# A helical minibinder against a CheX-like domain

The binder covers a mostly helical surface of its target, a chemotaxis phosphatase CheX-like domain-containing protein from Planctomycetaceae. The surface is rich in methionine and other nonpolar residues, with acidic side chains scattered among them. The binding labels here rest on how the interface rates in predicted structures, so structures and outcomes alike are computed rather than measured.

Target sequence: MKAAVSASMTSQIVNPIISATIDTFGMMLDSTITRTGLGLKKPDTSFYDITAIIGLSGKSAGSFCLSFPATTAYETVHRMLDMEVSDITPLVCDTVGEFANVIAGSAKDKLTSMELEMGLPNIIHGPSHNVEFPSNAQPMLATFDSEVGPFMLAFGFVERS

Starting binder, 70 residues: DVEKIKEEIVAILMGFKFEFYKFLFSIKEAGGGDEETKELVEKLKSKFNKVMEEMKAEADEFLAELEKKQ

Computed backbone of the complex, before any changes:
């Protein structure tokens, strides 16, 4: 049931998230993106250097993660402000968080029937961290290349009982 | 001090860019993806980015003057 629902629900949830990501990178960075992978997230997946986590709740509840290598985050700041950065500063972290917020908001708008509400982004940084989802969420991982560098999305949702 | 002022200016400029792009997204969504709306959004984005470049340049000049007074 969850596997079959996940495939149909995956089309309803995954595609809006990917579409929102394409739109956001195009609008804000003038960058195309290429999806390099999509599948179930393994429990021991190593995230990049900076990860923004946003909770979403409604008819389903879940989390959305955006994870950037530091170099992708630095190039993002450079494209937005023509400013060179070389450290994970509050500016860099806030930029990743706001970028995630825009993507999540755009995805939410494409899923109006789910009546989702967004939480504020929480930022995690450090080399090679992992983000765990509830065991029943069947989290998914999508990986991308872009003109500012590689990045990944992770998201997991549970049905309301 | 000058470094703290610089951090605040940069944060404000970045915040303004995020708010403007959110506004552009709302226009694009309201237009339902038609080509006229896409063209308007691209024109507004181009003009906004030009203004932001000018504001950034003015801010950099101001900060350089403050550093001389240290």
């Amino acid at each position: 049931m969850k596997a079959a629902v996940s495939a149909s629900m995956t089309s309803q949830i995954v595609n809006p998230i990917i579409s929102a990501t394409i739109d956001t990178f195009g609008m804000m960075l003038d960058s195309t993106i290429t999806r390099t992978g999509l599948g179930l997230k393994k429990p021991d997946t190593s995230f990049y250097d900076i990860t923004a986590i946003i909770g979403l709740s409604g008819k389903s509840a879940g989390s959305f993660c955006l994870s950037f290598p530091a170099t992708t985050a630095y190039e993002t700041v450079h494209r937005m402000l023509d400013m060179e950065v070389s450290d994970i500063t509050p500016l860099v972290c806030d930029t990743v968080g706001e970028f995630a917020n825009v993507i999540a908001g755009s995805a939410k708008d494409k899923l109006t029937s789910m009546e989702l509400e967004m939480g504020l982004p929480n930022i995690i940084h450090g080399p090679s961290h992992n983000v765990e989802f509830p065991s029943n969420a069947q989290p998914m991982l999508a990986t991308f290349d872009s003109e500012v560098g590689p990045f990944m999305l992770a998201f997991g949702f549970v049905e309301r009982s | 001090d000058v470094e703290k002022i610089k951090e605040e200016i940069v944060a404000i400029l970045m915040g303004f860019k995020f708010e403007f792009y959110k506004f552009l997204f709302s226009i694009k969504e309201a237009g339902g993806g038609d080509e006229e709306t896409k063209e308007l959004v691209e024109k507004l984005k181009s003009k906004f980015n030009k203004v932001m470049e000018e504001m950034k340049a003015e801010a950099d000049e101001f900060l350089a003057e403050l550093e001389k007074k240290q």

The binder's first helix lays V10, M14, K17, F18, Y21, K22, L24 and F25 along the target, and its second helix adds V41 and K45. Each variant is made from the incumbent, the best design so far, and compared with it.

## The first helix, from target E98 to L81

K22F, in the binder's first helix, is predicted to weaken binding. The lysine forms a salt bridge with target E98 and leans against V102. Phenylalanine keeps V102 and adds N101, but has no charge to offer the glutamate. Losing that pairing may be part of the cost, or the rigid ring may suit this partly polar spot poorly. A new salt bridge from binder K28 to target D23 does not compensate, and K22 stays.

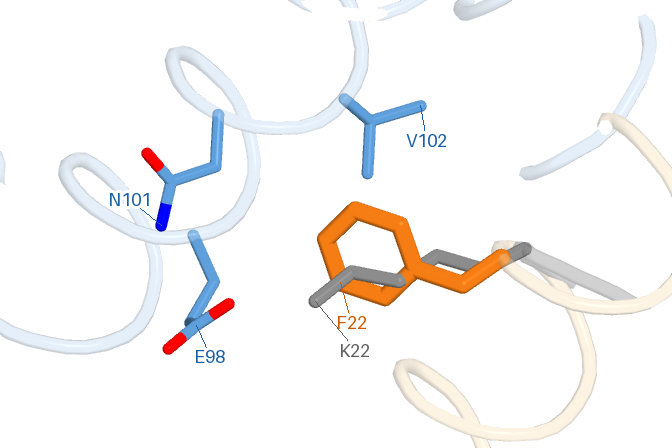
K22F beside target E98, N101 and V102, with the old side chain in gray, the new one in orange and target residues in blue. Only one of the repeated predictions is pictured each time, with dashes for its possible hydrogen bonds; only those that persist from model to model count as bonds in the text.

With L13F, predicted affinity decreases. Leucine and phenylalanine both only graze target L81, so the larger side chain brings no new packing. Elsewhere, binder E29 pairs with target K110 and binder K56 meets target D82. These contacts do not explain the decline, and the mutation is dropped.

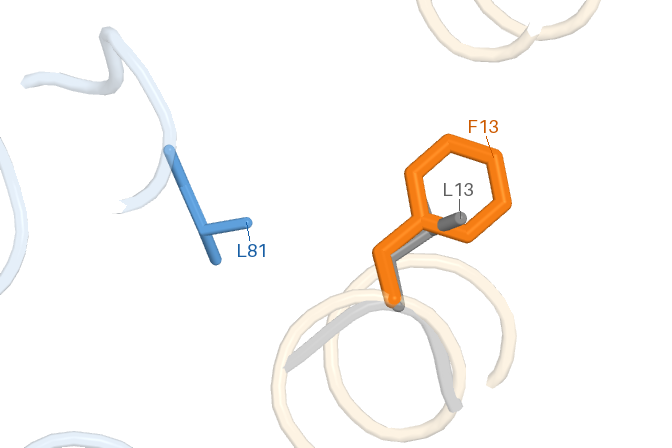
L13F shown with target L81.

V10A makes the design more likely to bind, by the model. Valine rests against target M83 and L91, while alanine keeps only M83. On the second helix, binder K56 gains a hydrogen bond to the backbone of target D82. One reading is that the branched valine crowds this end of the interface, and a smaller residue lets the binder settle against the D82–M83 loop. Alanine also favors helix formation more than valine does. This variant becomes the incumbent.

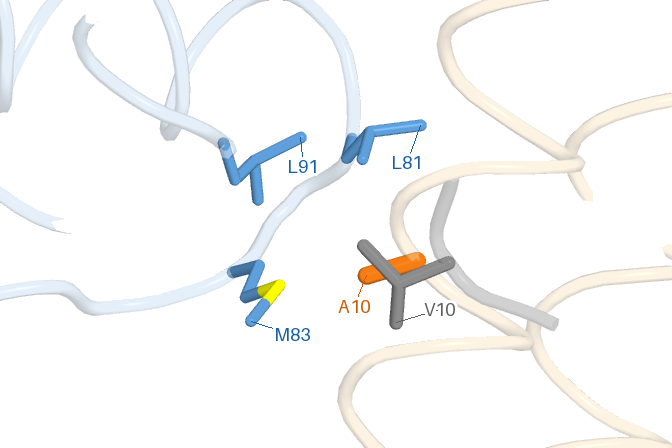
V10A with target L81, M83 and L91.

One helical turn along, M14L lowers predicted affinity. The methionine reaches a nonpolar cluster formed by target V77, M80, L81 and L91. Leucine holds L81 and L91 but trades V77 and M80 for the more polar D94 and T95, while binder A10 picks up L91. A long, unbranched side chain probably enters this cluster in a way that leucine cannot. The incumbent keeps M14.

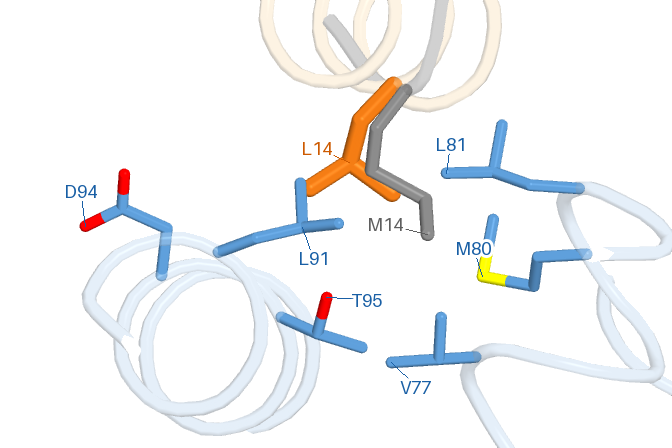
M14L among target V77, M80, L81, L91, D94 and T95.

## The ends of the helices

E29L, toward the far end of the first helix, leaves predicted affinity about the same. The glutamate only skims target D109 and K110, and leucine makes firmer contact with D109. A nonpolar side chain has little to gain beside a carboxylate, which may be why the closer contact goes unrewarded. The incumbent stands.

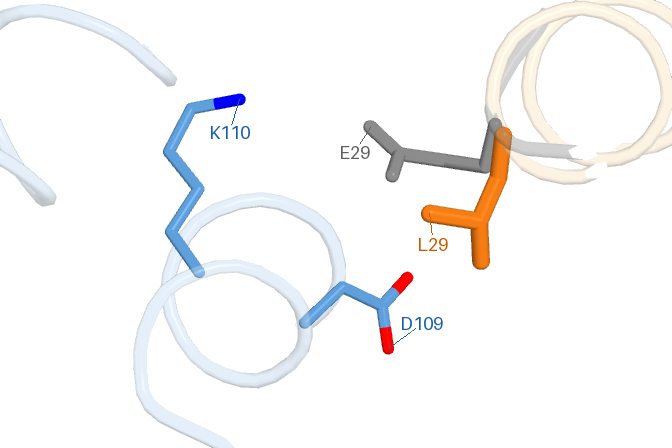
E29L next to target D109 and K110.

Next door, K28I is predicted neither to strengthen nor to weaken binding. Lysine lies at the fringe of target D23 and M27, and isoleucine retains just a faint contact with M27. The charge appears dispensable, and the nonpolar replacement finds little to bury itself against. It is not kept.

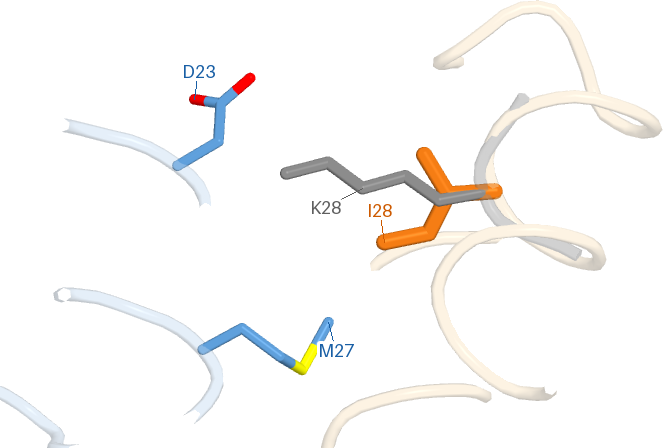
K28I with target D23 and M27.

The E29T variant is about as likely to bind as the incumbent, by the model. The short, polar threonine brushes target D109 and loses the glutamate's slight contact with K110. As with leucine, removing the negative charge makes no evident difference, which suggests that this rim position carries little of the interface. E29 remains.

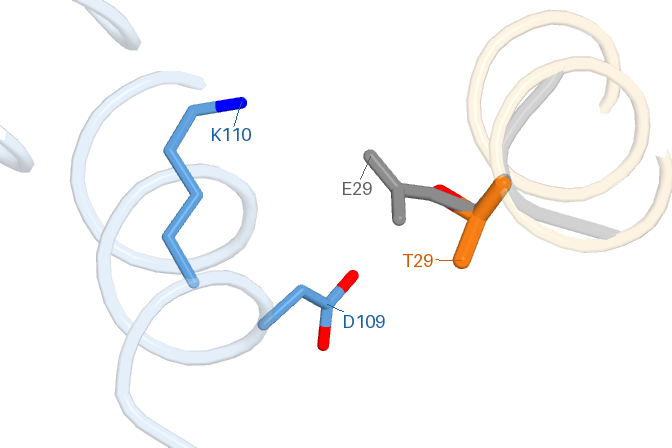
E29T beside target D109 and K110.

K69L, at the end of the second helix, has no appreciable effect on predicted binding. Neither lysine nor leucine holds a lasting contact with the target, so a neutral result is unsurprising. The mutation is set aside.

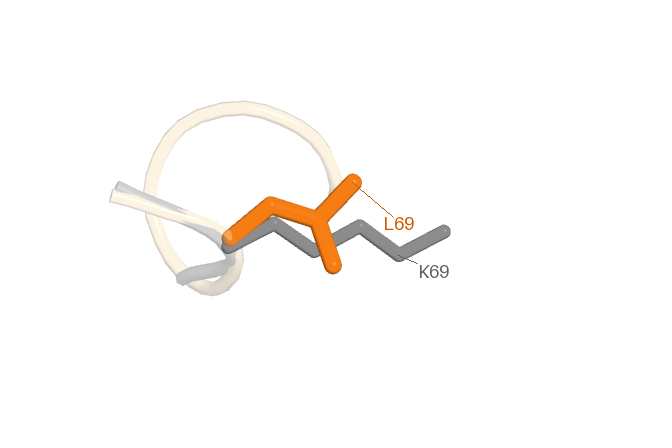
K69L, with no target residue near enough to be drawn.

## The middle of the binding face

F18D is predicted to weaken binding severely. The phenylalanine sits at the center of the interface, against target M28, M80, T95, E98 and F99. With aspartate in its place, the model cannot position the binder with confidence, so no new contacts can be described. The likely cause is twofold: a large nonpolar ring is lost, and a negative charge faces a largely hydrophobic patch, close to the like-charged E98. The incumbent retains F18.

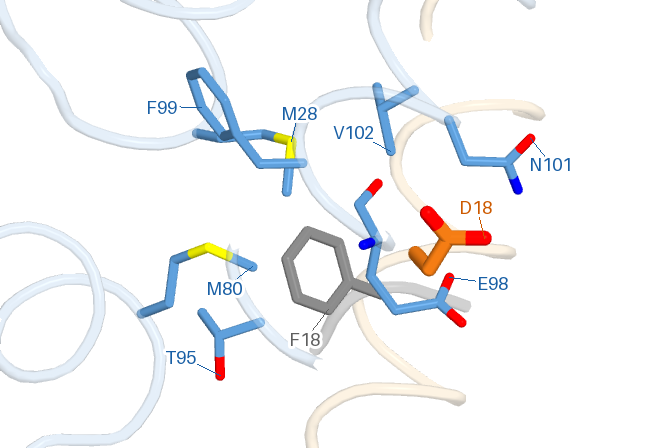
F18D with target M28, M80, T95, E98, F99, N101 and V102.

## Along target L81 and M83

A10G leaves predicted affinity essentially unchanged. Alanine's methyl group rests on target M83, whereas glycine makes only glancing contact with L81, M83 and L91. Nearby, binder K6 now lies against M83, and binder E7 forms hydrogen bonds to target T89 and the backbone of L91. These gains may offset the missing methyl and glycine's poor helix propensity. Taken with V10A, the result suggests that smallness is what matters here. Alanine stays.

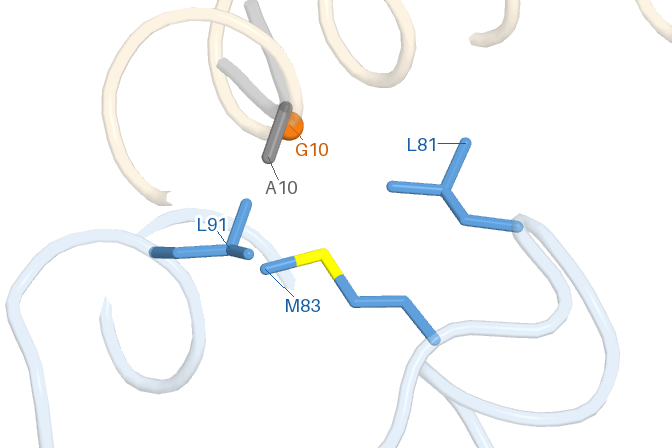
A10G near target L81, M83 and L91.

L13Y makes binding less likely, by the model. Like the leucine it replaces, tyrosine has only marginal contact with target L81, and its hydroxyl finds no partner on the target. Both aromatic residues tried here fare worse than leucine, perhaps because a ring is awkward to accommodate, though the contacts show no cause. L13 is retained.

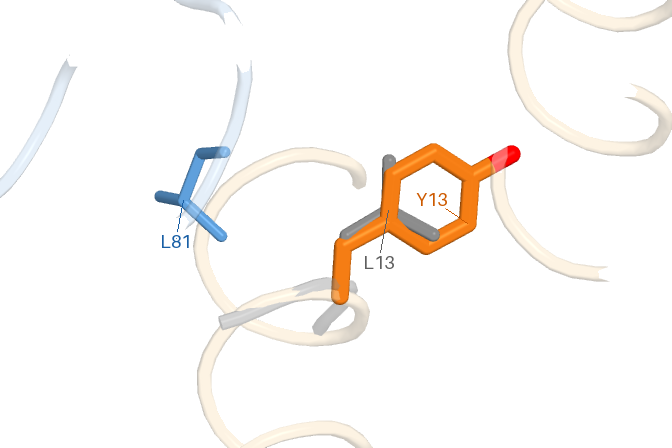
L13Y alongside target L81.

## Around target M27

For K28L, predicted affinity holds roughly level. Leucine gives up the lysine's faint contact with target D23 and stays at the edge of M27, just as isoleucine does. Binder M14 adds a contact with target T95, with no evident benefit. Position 28 seems too peripheral for hydrophobicity to pay, and the incumbent is unchanged.

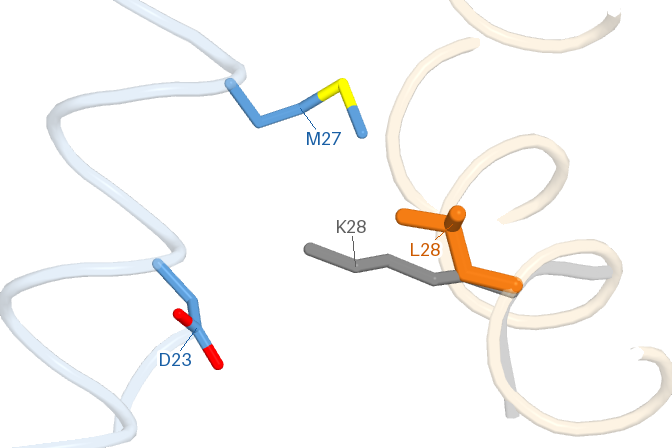
K28L beside target D23 and M27.

With F25M, predicted affinity increases. Methionine meets the same target residues as phenylalanine, namely D23, T24, M27 and V102, so the differences show up elsewhere. Binder M14 gains target T95 and binder Y21 gains target M80, while binder K22 loses its salt bridge with E98 and binder V41 leaves M27. The slimmer, more flexible side chain plausibly lets the first helix seat better across the nonpolar center. The result also shows that a design can improve in the model without the E98 salt bridge. This variant, carrying V10A and F25M, is the new incumbent.

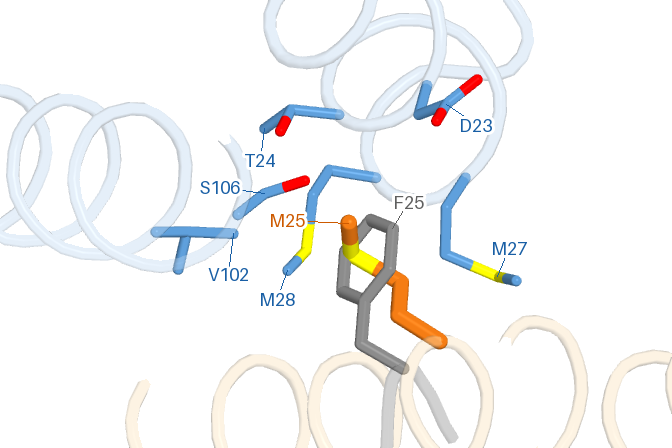
F25M among target D23, T24, M27, M28, V102 and S106.

## The charged edges

Reversing the charge with E29K makes little difference to predicted binding. In this incumbent, the glutamate just brushes target K110. Lysine forms a salt bridge with target D109, while binder M25 loses contact with target T24. Salt bridges at an exposed rim compete with water and often add little, which would fit the indifference of this position to leucine, threonine and lysine alike. The mutation is not carried forward.

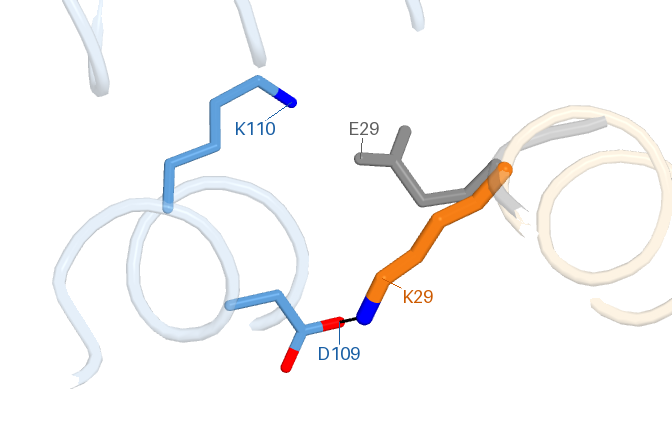
E29K with target D109 and K110.

K45E, a charge reversal on the second helix, is predicted to weaken binding. The lysine donates hydrogen bonds to the backbone of target G26 and M27, lies along M27 and forms a salt bridge with D30. Glutamate can neither donate those bonds nor pair with an aspartate, and it keeps only a trace of contact with M27. Binder Y21 also loses target M80. New contacts from binder K28 to target M27, and from binder K56 to target L81 and D82, do not make up the difference. The lysine appears to serve as a polar anchor, and it stays.

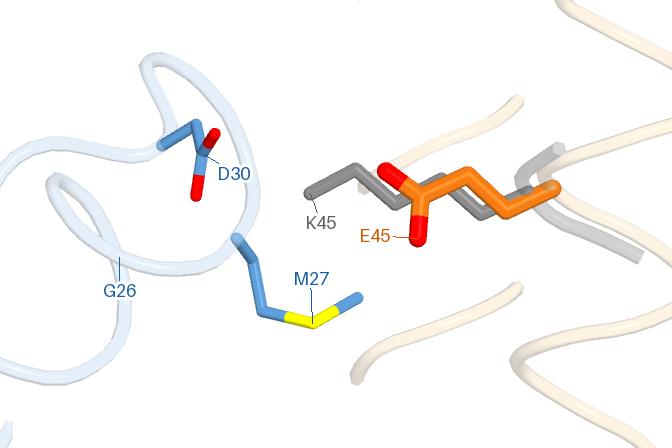
K45E facing target G26, M27 and D30.

After K6R, near the start of the first helix, the design is no more or less likely to bind, by the model. The lysine has a slight contact with target M83, and arginine has no persistent contact at all. The charge is conserved and there is little to lose, so the neutral result fits. K6 remains.

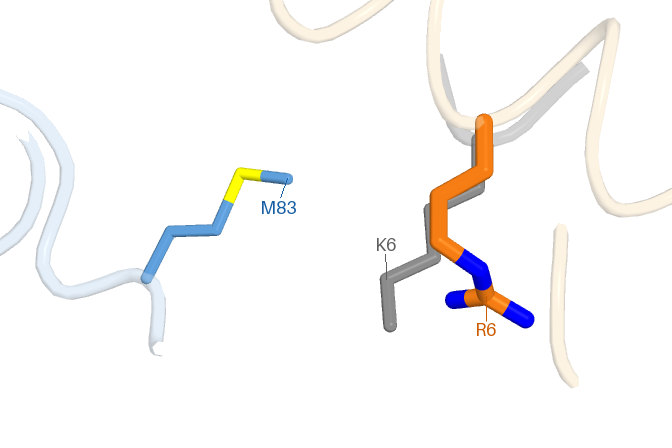
K6R near target M83.

## The nonpolar patches at target M80 and V102

Predicted affinity decreases with M14I. Methionine now spans target V77, M80, L81, L91 and T95, but isoleucine reaches only L81 and L91. Binder L13 and K56 both come to rest against target L81, while Y21 loses M80 and K56 loses its hydrogen bond to the D82 backbone. Isoleucine and leucine both give up V77 and M80, which suggests that hydrophobicity alone is not enough and that methionine's reach matters. The variant is discarded.

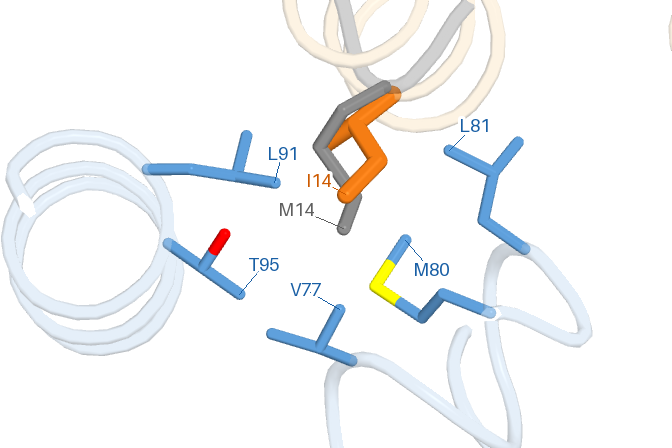
M14I among target V77, M80, L81, L91 and T95.

The M25W variant is less likely to bind, by the model. Of the methionine's partners, tryptophan keeps target D23 and loses T24, M27 and V102, touching S106 instead. The changes that came with F25M also reverse: binder K22 regains E98 and V41 regains M27, while M14 loses T95 and Y21 loses M80. The bulky indole probably cannot fit where methionine lies, and it may alter how the helix sits. M25 stays.

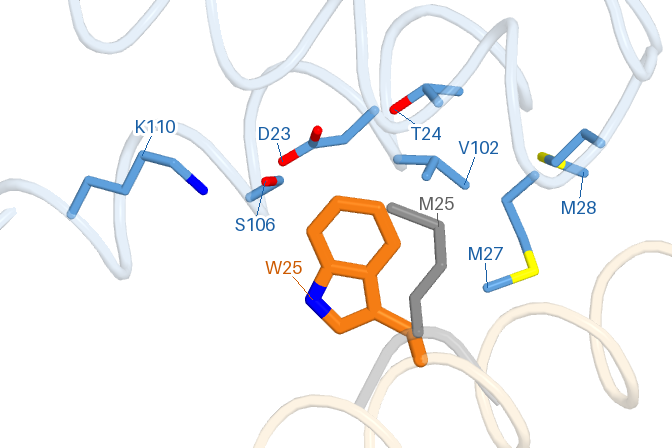
M25W with target D23, T24, M27, M28, V102, S106 and K110.

## The design and its interface

The best design overall carries V10A and F25M. By the model, it is far more likely to bind than the starting binder, and its interface is predicted with confidence.

Final binder: DVEKIKEEIAAILMGFKFEFYKFLMSIKEAGGGDEETKELVEKLKSKFNKVMEEMKAEADEFLAELEKKQ

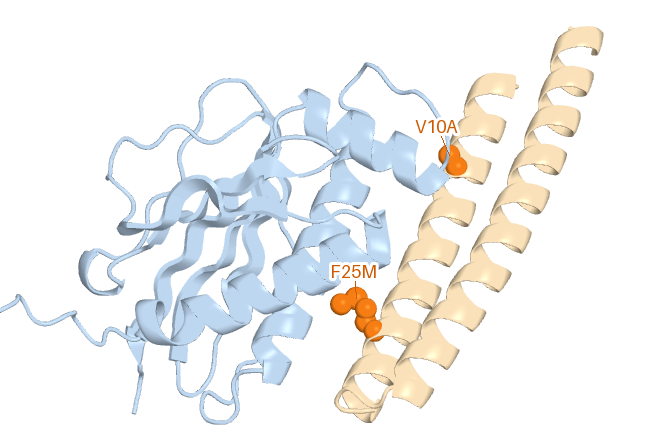
The whole final complex, with the target in pale blue, the binder in pale orange and the side chains that differ from the start as orange spheres.

The predictions favor a nonpolar stripe along the binder's first helix, with each side chain sized to its spot. Position 18 is best left as phenylalanine against target M28, M80 and F99, and aspartate there is the most damaging mutation tried. Position 14 favors methionine, which reaches target V77 and M80 where leucine and isoleucine do not. Position 25 favors methionine over either aromatic tried, and position 10 favors alanine or glycine over valine. Binder K17, Y21 and L24 also contact the target around M80 and M27, though no variant tests them.

Among polar residues, the predictions favor lysine over glutamate at position 45, facing target D30 and the G26–M27 backbone, and lysine over phenylalanine at position 22. The mutations tried at positions 6, 28, 29 and 69 offer no predicted gain. What the model disfavors is negative charge at 18 or 45, branching at 14, and aromatic bulk at 13, 22 or 25.